The starting design is an antibody Fv of 231 residues, modelled against strands and loops of a CVNH domain-containing protein from Rhodobacterales.

Starting design: VH: EVQLVESGGGVVQPGGSLRLSCAVSGFTIGDYSMHWVRQAPGKGLDWVSLIYGDGGTTYYADSVKGRFTISRDSSKNSLYLQMNSLRTEDTALYYCAKFSAFSRENGEPSFDIWGQGTMVTVSS VL: DIQMTQSPSSLSASVGDRVTITCRASQSIYSDLNWYQQKPGKAPKLLIYVASNLASGVPSRFSGSGSGTDFTLTISSLQPEDFATYYCQQLYSKISTFGPGTKVDIK

Target: MFRLSFALLALLSFPALADVWTFNTPSGNIECSVGEGFDGSDIICSIFKRSGPSSVPQMAGCPLNRGIKVEMLHHGYVSMTCLAAGERGYGGQSVAEYGVTGNFSGITCHSSTKGLDCRNQDGHGFFLSRAVQNAW

Structure prediction before any mutation:
Amino acid sequence: MFRLSFALLALLSFPALADVWTFNTPSGNIECSVGEGFDGSDIICSIFKRSGPSSVPQMAGCPLNRGIKVEMLHHGYVSMTCLAAGERGYGGQSVAEYGVTGNFSGITCHSSTKGLDCRNQDGHGFFLSRAVQNAW
Amino acid sequence: EVQLVESGGGVVQPGGSLRLSCAVSGFTIGDYSMHWVRQAPGKGLDWVSLIYGDGGTTYYADSVKGRFTISRDSSKNSLYLQMNSLRTEDTALYYCAKFSAFSRENGEPSFDIWGQGTMVTVSS
Amino acid sequence: DIQMTQSPSSLSASVGDRVTITCRASQSIYSDLNWYQQKPGKAPKLLIYVASNLASGVPSRFSGSGSGTDFTLTISSLQPEDFATYYCQQLYSKISTFGPGTKVDIK
């Protein structure tokens, strides 16, 4: 009978080097926070005003007067959750101008007048606009 | 050509009201978040208010909250600041502005656009 | 609100000098910081965005560094046109704040 040493358990808690910063789409309807680490990235985006429903089945119960929060790692599935009433996003005042593409260690986002398009290394991604909120 | 032109400044007594306007040309105001920033004579920059382009969500500095109202008129491509209950500490040159900053790797560098400002003087 | 401080409040320097201006936030703002230059009678001009990125048309003698709470603007070789007031701004919060400014004067 053998137990893992305390030093071996500490290896599971490696500090990651991370740049964290925020951006909004130019209208401010989509707010994002990006964490960029040594071995990859994550992104959290929220869309606040919607005129059409999400195509994601888990969002079928999210009323149009509520926003949607999207979470994505550089690998793996996109997660969507319905925002609570009055829930605020993580963005500040920095803006991703229309036409700009950003790369964040395995995550690529493009801002356009049509919406925000983000993809990860697995080919998963999301597209956010007032009219549609898609994930794949 | 992108241009922001402020107007509506003037001299008022404490407790008075003014409405500032910002005429925008060269881009559609509803596509961008717009800001008011002020600068008292000989002092630093002081952020005042923000309105989002798509739905009119607004934020205010604590010093003006409840007294100032930011708004826009998309048909005139114009931004407004309604200032009520003015105080002597509101004396400043007021700029309208569009901020932008993004992308660490392959985006264009962000640029800000500022007007020349309109002067508001609150004095007895 | 996030408080921004700058140091020094003013400095005198000669053409060719290396100038260093610091900015400190009261809490982590990560890299959500801009630097502006303002000359008398003019609107502010963006120099640096996201702490370290040079804005379009800004000379390479300007550089920015830092993250978290401590940030630095450096002018590697001061030119006559660089005499101005410099401001930092945090954009991490919805309530943005500017630093009080650093005036750079000719010696």

Every structure and outcome here is computed, and none is confirmed by experiment. Numbering runs sequentially along each chain and follows no antibody scheme. Each design makes one substitution in the template, meaning the best design so far.

Heavy-chain CDR-H1 and CDR-H2 meet the target loop around P26 and S27. In CDR-H3, heavy-chain F102 lies on a largely hydrophobic patch, while heavy-chain K98 and R104 form salt bridges with target E97 and E36. Light-chain CDR-L1 rests along the target strand from V20 to T22, and CDR-L3 joins heavy-chain H35 and W47 around target Q93.

Benchmarked against the template, the heavy-chain D54L design ranks far lower for predicted binding. The CDR-H2 aspartate sits against target S27 and N29 and hydrogen-bonds to N29. Leucine has a similar branched shape but no polar side-chain atoms, which probably suits this polar spot poorly. The design has no reliable pose, so its new contacts are unknown.

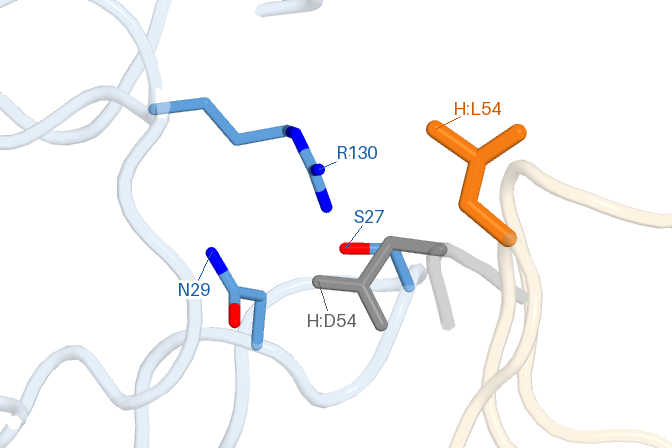
Heavy-chain D54L laid onto the template's pose, with the old side chain in gray, the new one in orange, and target S27, N29 and R130 in blue. Only one of the repeated predictions is pictured each time, with dashes for its possible hydrogen bonds; the description keeps to bonds found in a majority of the models.

Basically, light-chain D32M pushes predicted binding downward. The CDR-L1 aspartate lies against target W21 and T22 and hydrogen-bonds to both the backbone and the side chain of T22. Methionine only grazes that strand, and the Fv shifts. Heavy-chain D31 and S33 lose their backbone bonds to target S27 and P26, while new bonds form to target Q93 and N24. The aspartate's grip on T22 may therefore help set the position of the whole Fv.

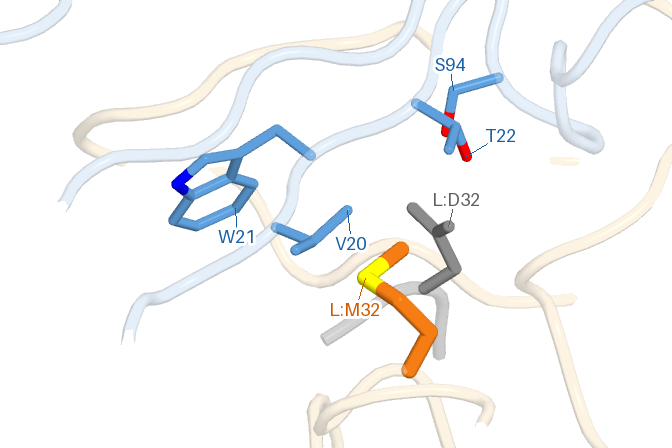
Light-chain D32M beside target V20, W21 and T22.

Incorporating light-chain L91F is expected to reduce affinity sharply. The CDR-L3 leucine nestles against target Q93, and their backbones share a hydrogen bond. With phenylalanine, the Fv cannot be placed with confidence. One plausible reading is that the larger, rigid ring does not fit where the two backbones must approach closely.

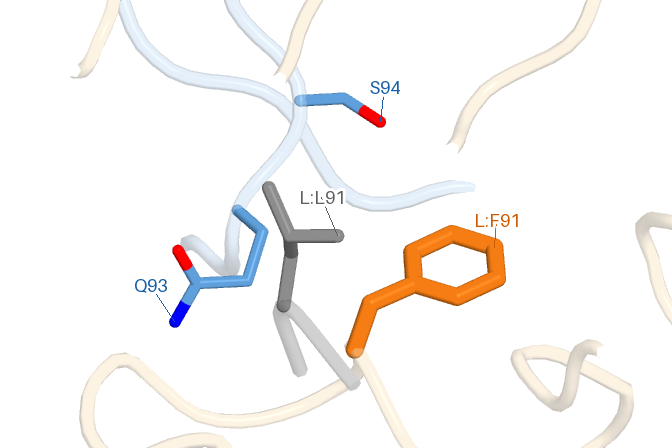
Light-chain L91F with target Q93 and S94.

If you make light-chain K94Y in the template, modelled binding to the target goes down steeply. This CDR-L3 lysine forms a salt bridge with target E31, donates a hydrogen bond to the backbone of target G91, and bonds through its own backbone to target Q93. Tyrosine has neither the positive charge nor the flexible reach. Losing the charge pair is a likely cause, although there is no dependable pose to confirm it.

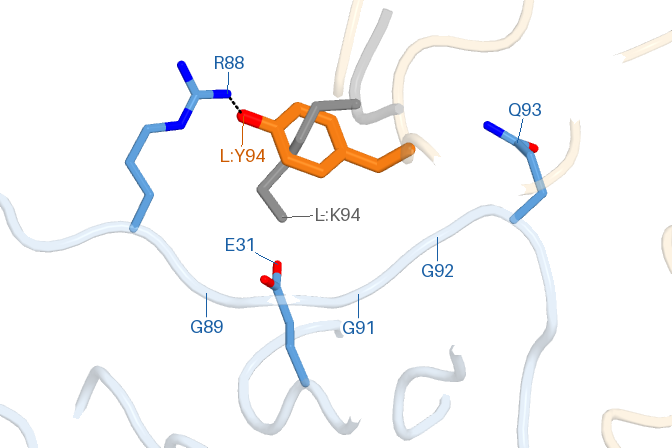
Light-chain K94Y near target E31, G91, G92 and Q93.

As a variant of the template, heavy-chain F102N is predicted to be a much weaker binder. The phenylalanine contacts target W21, F23, A96, V100, G102 and F104, a mostly nonpolar surface well suited to an aromatic ring. Asparagine is smaller and polar, and its pose is uncertain. It presumably leaves the patch poorly covered.

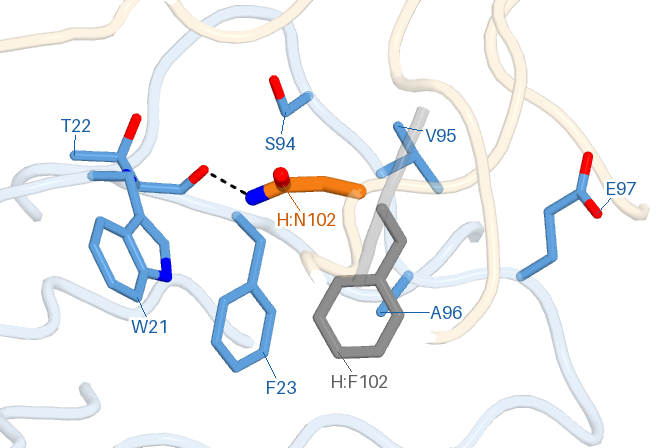
Heavy-chain F102N with target W21, F23, V95 and A96.

Carrying light-chain D32T, the Fv forms a predicted interaction with the target that is far weaker than the template's. No trustworthy pose emerges. Threonine can hydrogen-bond, but it is neutral, branches close to the backbone and has less reach than aspartate. Polarity alone seems insufficient to reproduce the bonds to target T22.

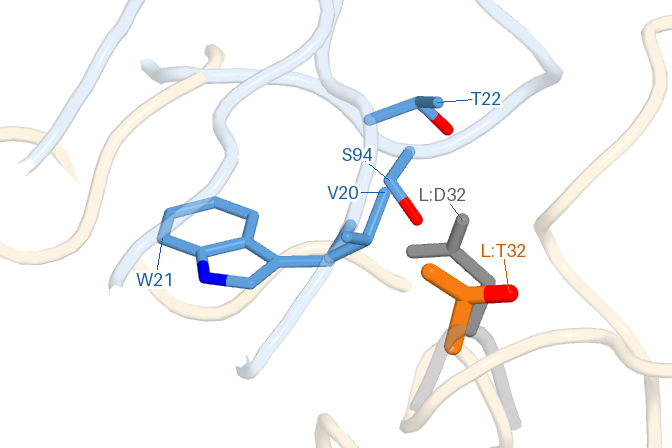
Light-chain D32T laid onto the template's pose, beside target V20, W21 and T22.

Benchmarked against the template, the heavy-chain E108Q design ranks far higher for predicted binding and becomes the new template. The CDR-H3 glutamate only brushes target V100, and the glutamine makes similarly faint contact with target V100 and T101. Elsewhere, light-chain S31 gains a hydrogen bond to target D19. These small changes do not explain so large an effect. Glutamine keeps the shape while removing a negative charge, which may help near a target surface that carries D19, E36 and E97.

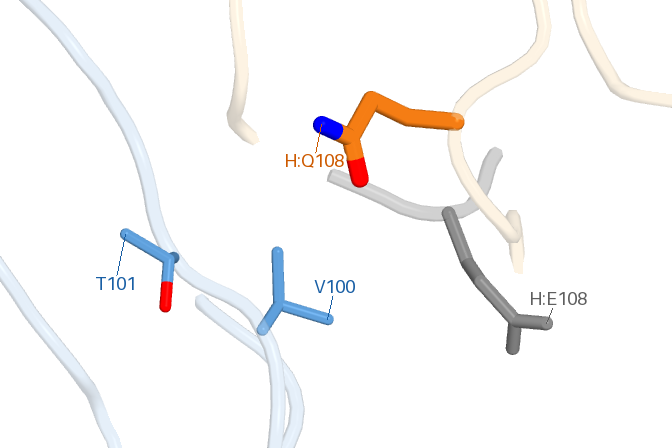
Heavy-chain E108Q next to target V100 and T101.

Basically, light-chain D32Q pushes computed binding far downward. Glutamine gives up the aspartate's contacts with target W21 and T22, and instead leans on target V20 and bonds to its backbone. The pose moves. Some new heavy-chain contacts appear, but heavy-chain Y32 and S33 lose their hold on target P26, and heavy-chain H35 leaves target Q93. The longer side chain seems to engage the strand at a different point, at a cost to the rest of the interface.

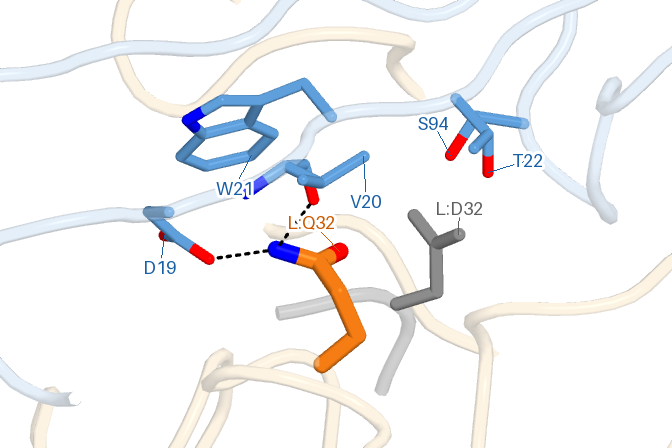
Light-chain D32Q along target D19, V20, W21 and T22.

Incorporating heavy-chain D54Q is predicted to reduce affinity greatly. In the current template, the aspartate shares a backbone hydrogen bond with target S27 and rests against target N29. Glutamine loses both and simply lies against S27. Since nonpolar leucine and polar glutamine both fare badly, the position may depend on aspartate's charge, its compact polar group, or the loop shape it supports.

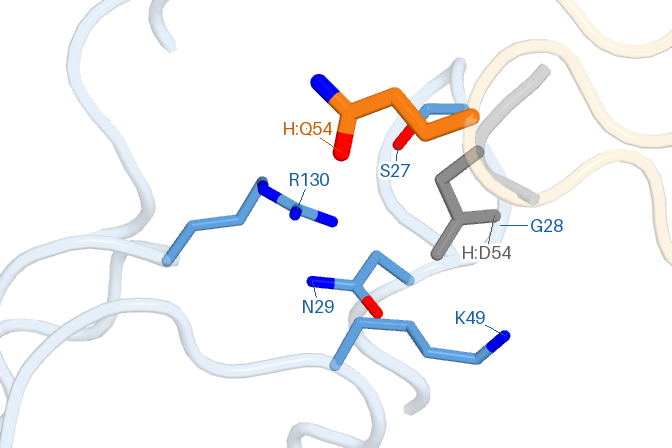
Heavy-chain D54Q with target S27, N29, K49 and R130.

If you make heavy-chain Y52F, predicted binding to the target goes up, and this design, which retains heavy-chain E108Q, becomes the template. The CDR-H2 tyrosine sits on target G28 and hydrogen-bonds to target E31. Phenylalanine gives up that bond but lies more broadly across target N24, S27 and G28. The backbone bond to target P26 passes from heavy-chain S33 to heavy-chain G53, heavy-chain Y32 leaves P26, and light-chain Y92 gains a bond to the backbone of target M1. Removing the hydroxyl may let the ring settle more closely against the loop.

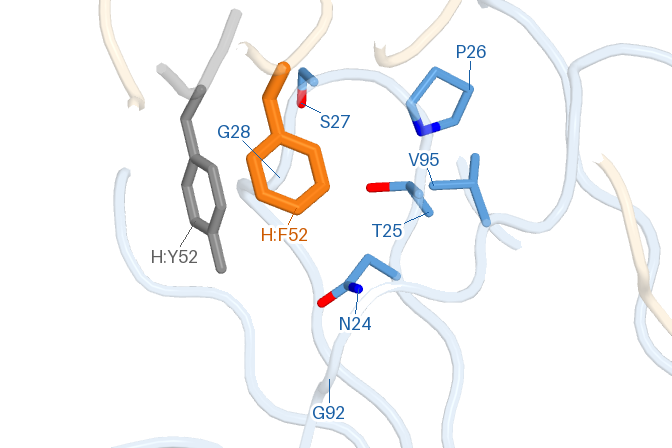
Heavy-chain Y52F beside target N24, P26, S27 and G28.

As a variant of the template, heavy-chain G53S is a stronger predicted binder and is carried forward. Glycine offers only its backbone bond to target P26. Serine keeps that bond, presses against P26, and adds hydrogen bonds to the backbone of target P26 and S27. A small hydroxyl appears well matched to the exposed backbone of this loop, enough to outweigh a lost contact between heavy-chain Q108 and target V100.

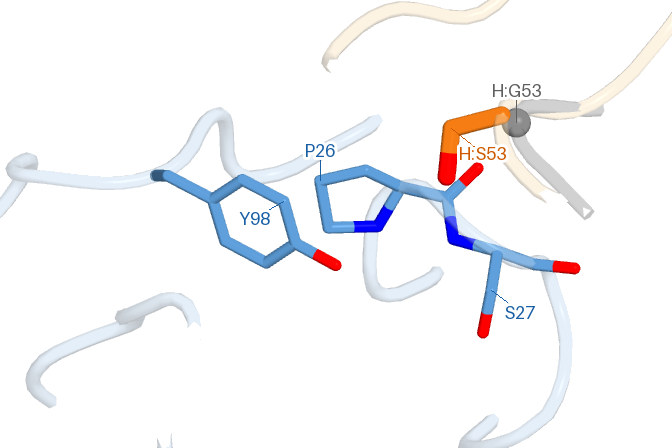
Heavy-chain G53S with target P26, S27 and Y98.

Carrying heavy-chain F52Y, the Fv forms a modelled interaction that is weaker than the template's. The restored tyrosine still lies on target S27 and G28. It trades close packing against target N24 for a hydrogen bond to it, and also bonds to the backbone of target G92. Phenylalanine is thus preferred with either glycine or serine next door, perhaps because the hydroxyl's bonds do not repay the cost of taking it out of water.

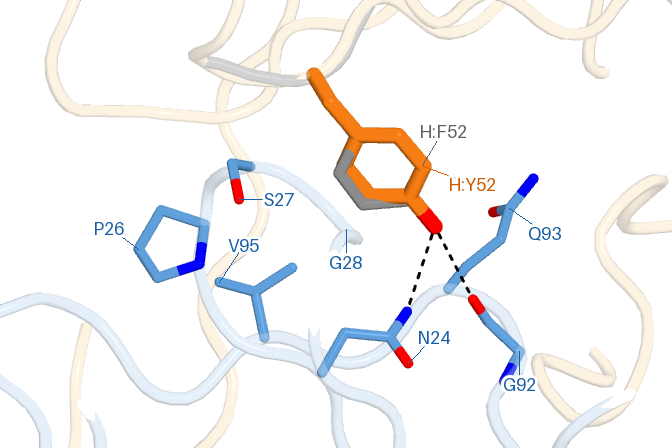
Heavy-chain F52Y near target N24, S27, G28 and G92.

Benchmarked against the template, the heavy-chain E105D design ranks lower for computed binding. The CDR-H3 glutamate now only skims target T101 and N103. The shorter aspartate places its negative charge close to target E36, so repulsion is a likely cause. A new contact between heavy-chain R104 and target D19 does not make up the difference.

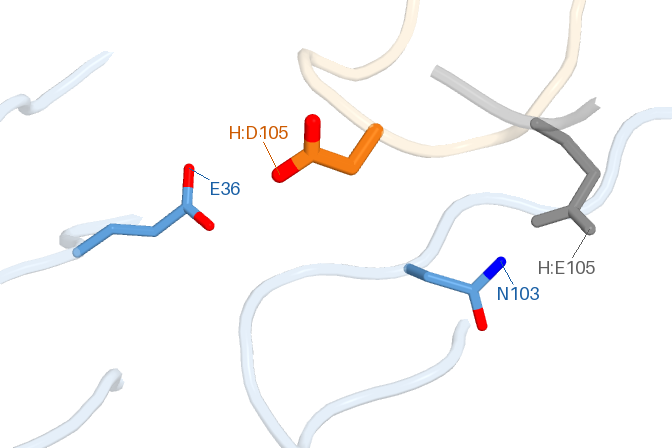
Heavy-chain E105D near target E36 and N103, with the template laid onto the new pose.

Basically, light-chain I95T leaves predicted binding about where it is, and the template keeps isoleucine. Both side chains make only glancing contact with target Q93 from CDR-L3. Heavy-chain Q108 regains its contact with target V100, without evident benefit. The position seems peripheral enough to accept either a nonpolar or a polar branched residue.

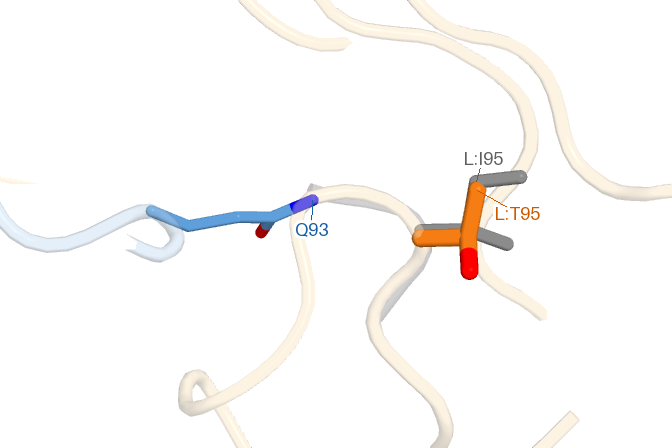
Light-chain I95T beside target Q93.

Incorporating heavy-chain S53M is expected to reduce affinity, so serine stays. Methionine preserves the backbone-to-backbone bond with target P26 and spreads over target P26, S27 and Y98, but it loses serine's additional bonds to the loop backbone. Those polar bonds appear to be worth more here than the wider contact.

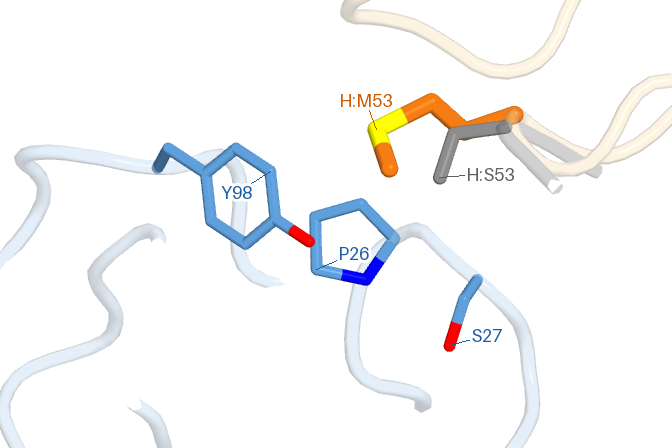
Heavy-chain S53M with target P26, S27 and Y98.

The best design overall carries heavy-chain Y52F, G53S and E108Q, with the light chain unchanged. It ranks far above the starting design for predicted binding, and its interface is modelled with confidence.

Final design: VH: EVQLVESGGGVVQPGGSLRLSCAVSGFTIGDYSMHWVRQAPGKGLDWVSLIFSDGGTTYYADSVKGRFTISRDSSKNSLYLQMNSLRTEDTALYYCAKFSAFSRENGQPSFDIWGQGTMVTVSS VL: DIQMTQSPSSLSASVGDRVTITCRASQSIYSDLNWYQQKPGKAPKLLIYVASNLASGVPSRFSGSGSGTDFTLTISSLQPEDFATYYCQQLYSKISTFGPGTKVDIK

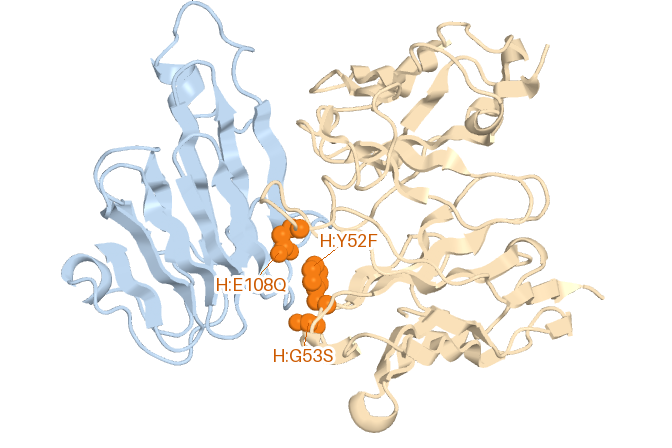
The whole final complex, with the target in pale blue, the Fv in pale orange, and the side chains of heavy-chain Y52F, G53S and E108Q as orange spheres.

Against this target, the predictions favor precisely placed polar groups supported by aromatic packing. They favor aspartate at light-chain 32 to bond with target T22, leucine at light-chain 91 against target Q93, and lysine at light-chain 94 to pair with target E31. Along the target stretch from N24 to N29, they favor a ring without a hydroxyl at heavy-chain 52, a small hydrogen-bonding serine at heavy-chain 53, and aspartate at heavy-chain 54, although that aspartate is not a prominent contact in the final pose. In CDR-H3, they favor phenylalanine at heavy-chain 102, which ends up against target F104, and neutral glutamine over glutamate at heavy-chain 108. The salt bridges from heavy-chain K98 and R104 to target E97 and E36 persist, but no substitution tests them.

The predictions disfavor extra bulk at light-chain 91, a small polar residue on the target's hydrophobic patch, and a negative charge moved toward target E36. They also disfavor exchanging the short polar side chains at light-chain 32 and heavy-chain 53 and 54 for longer or more hydrophobic ones, even when the replacement touches more of the target.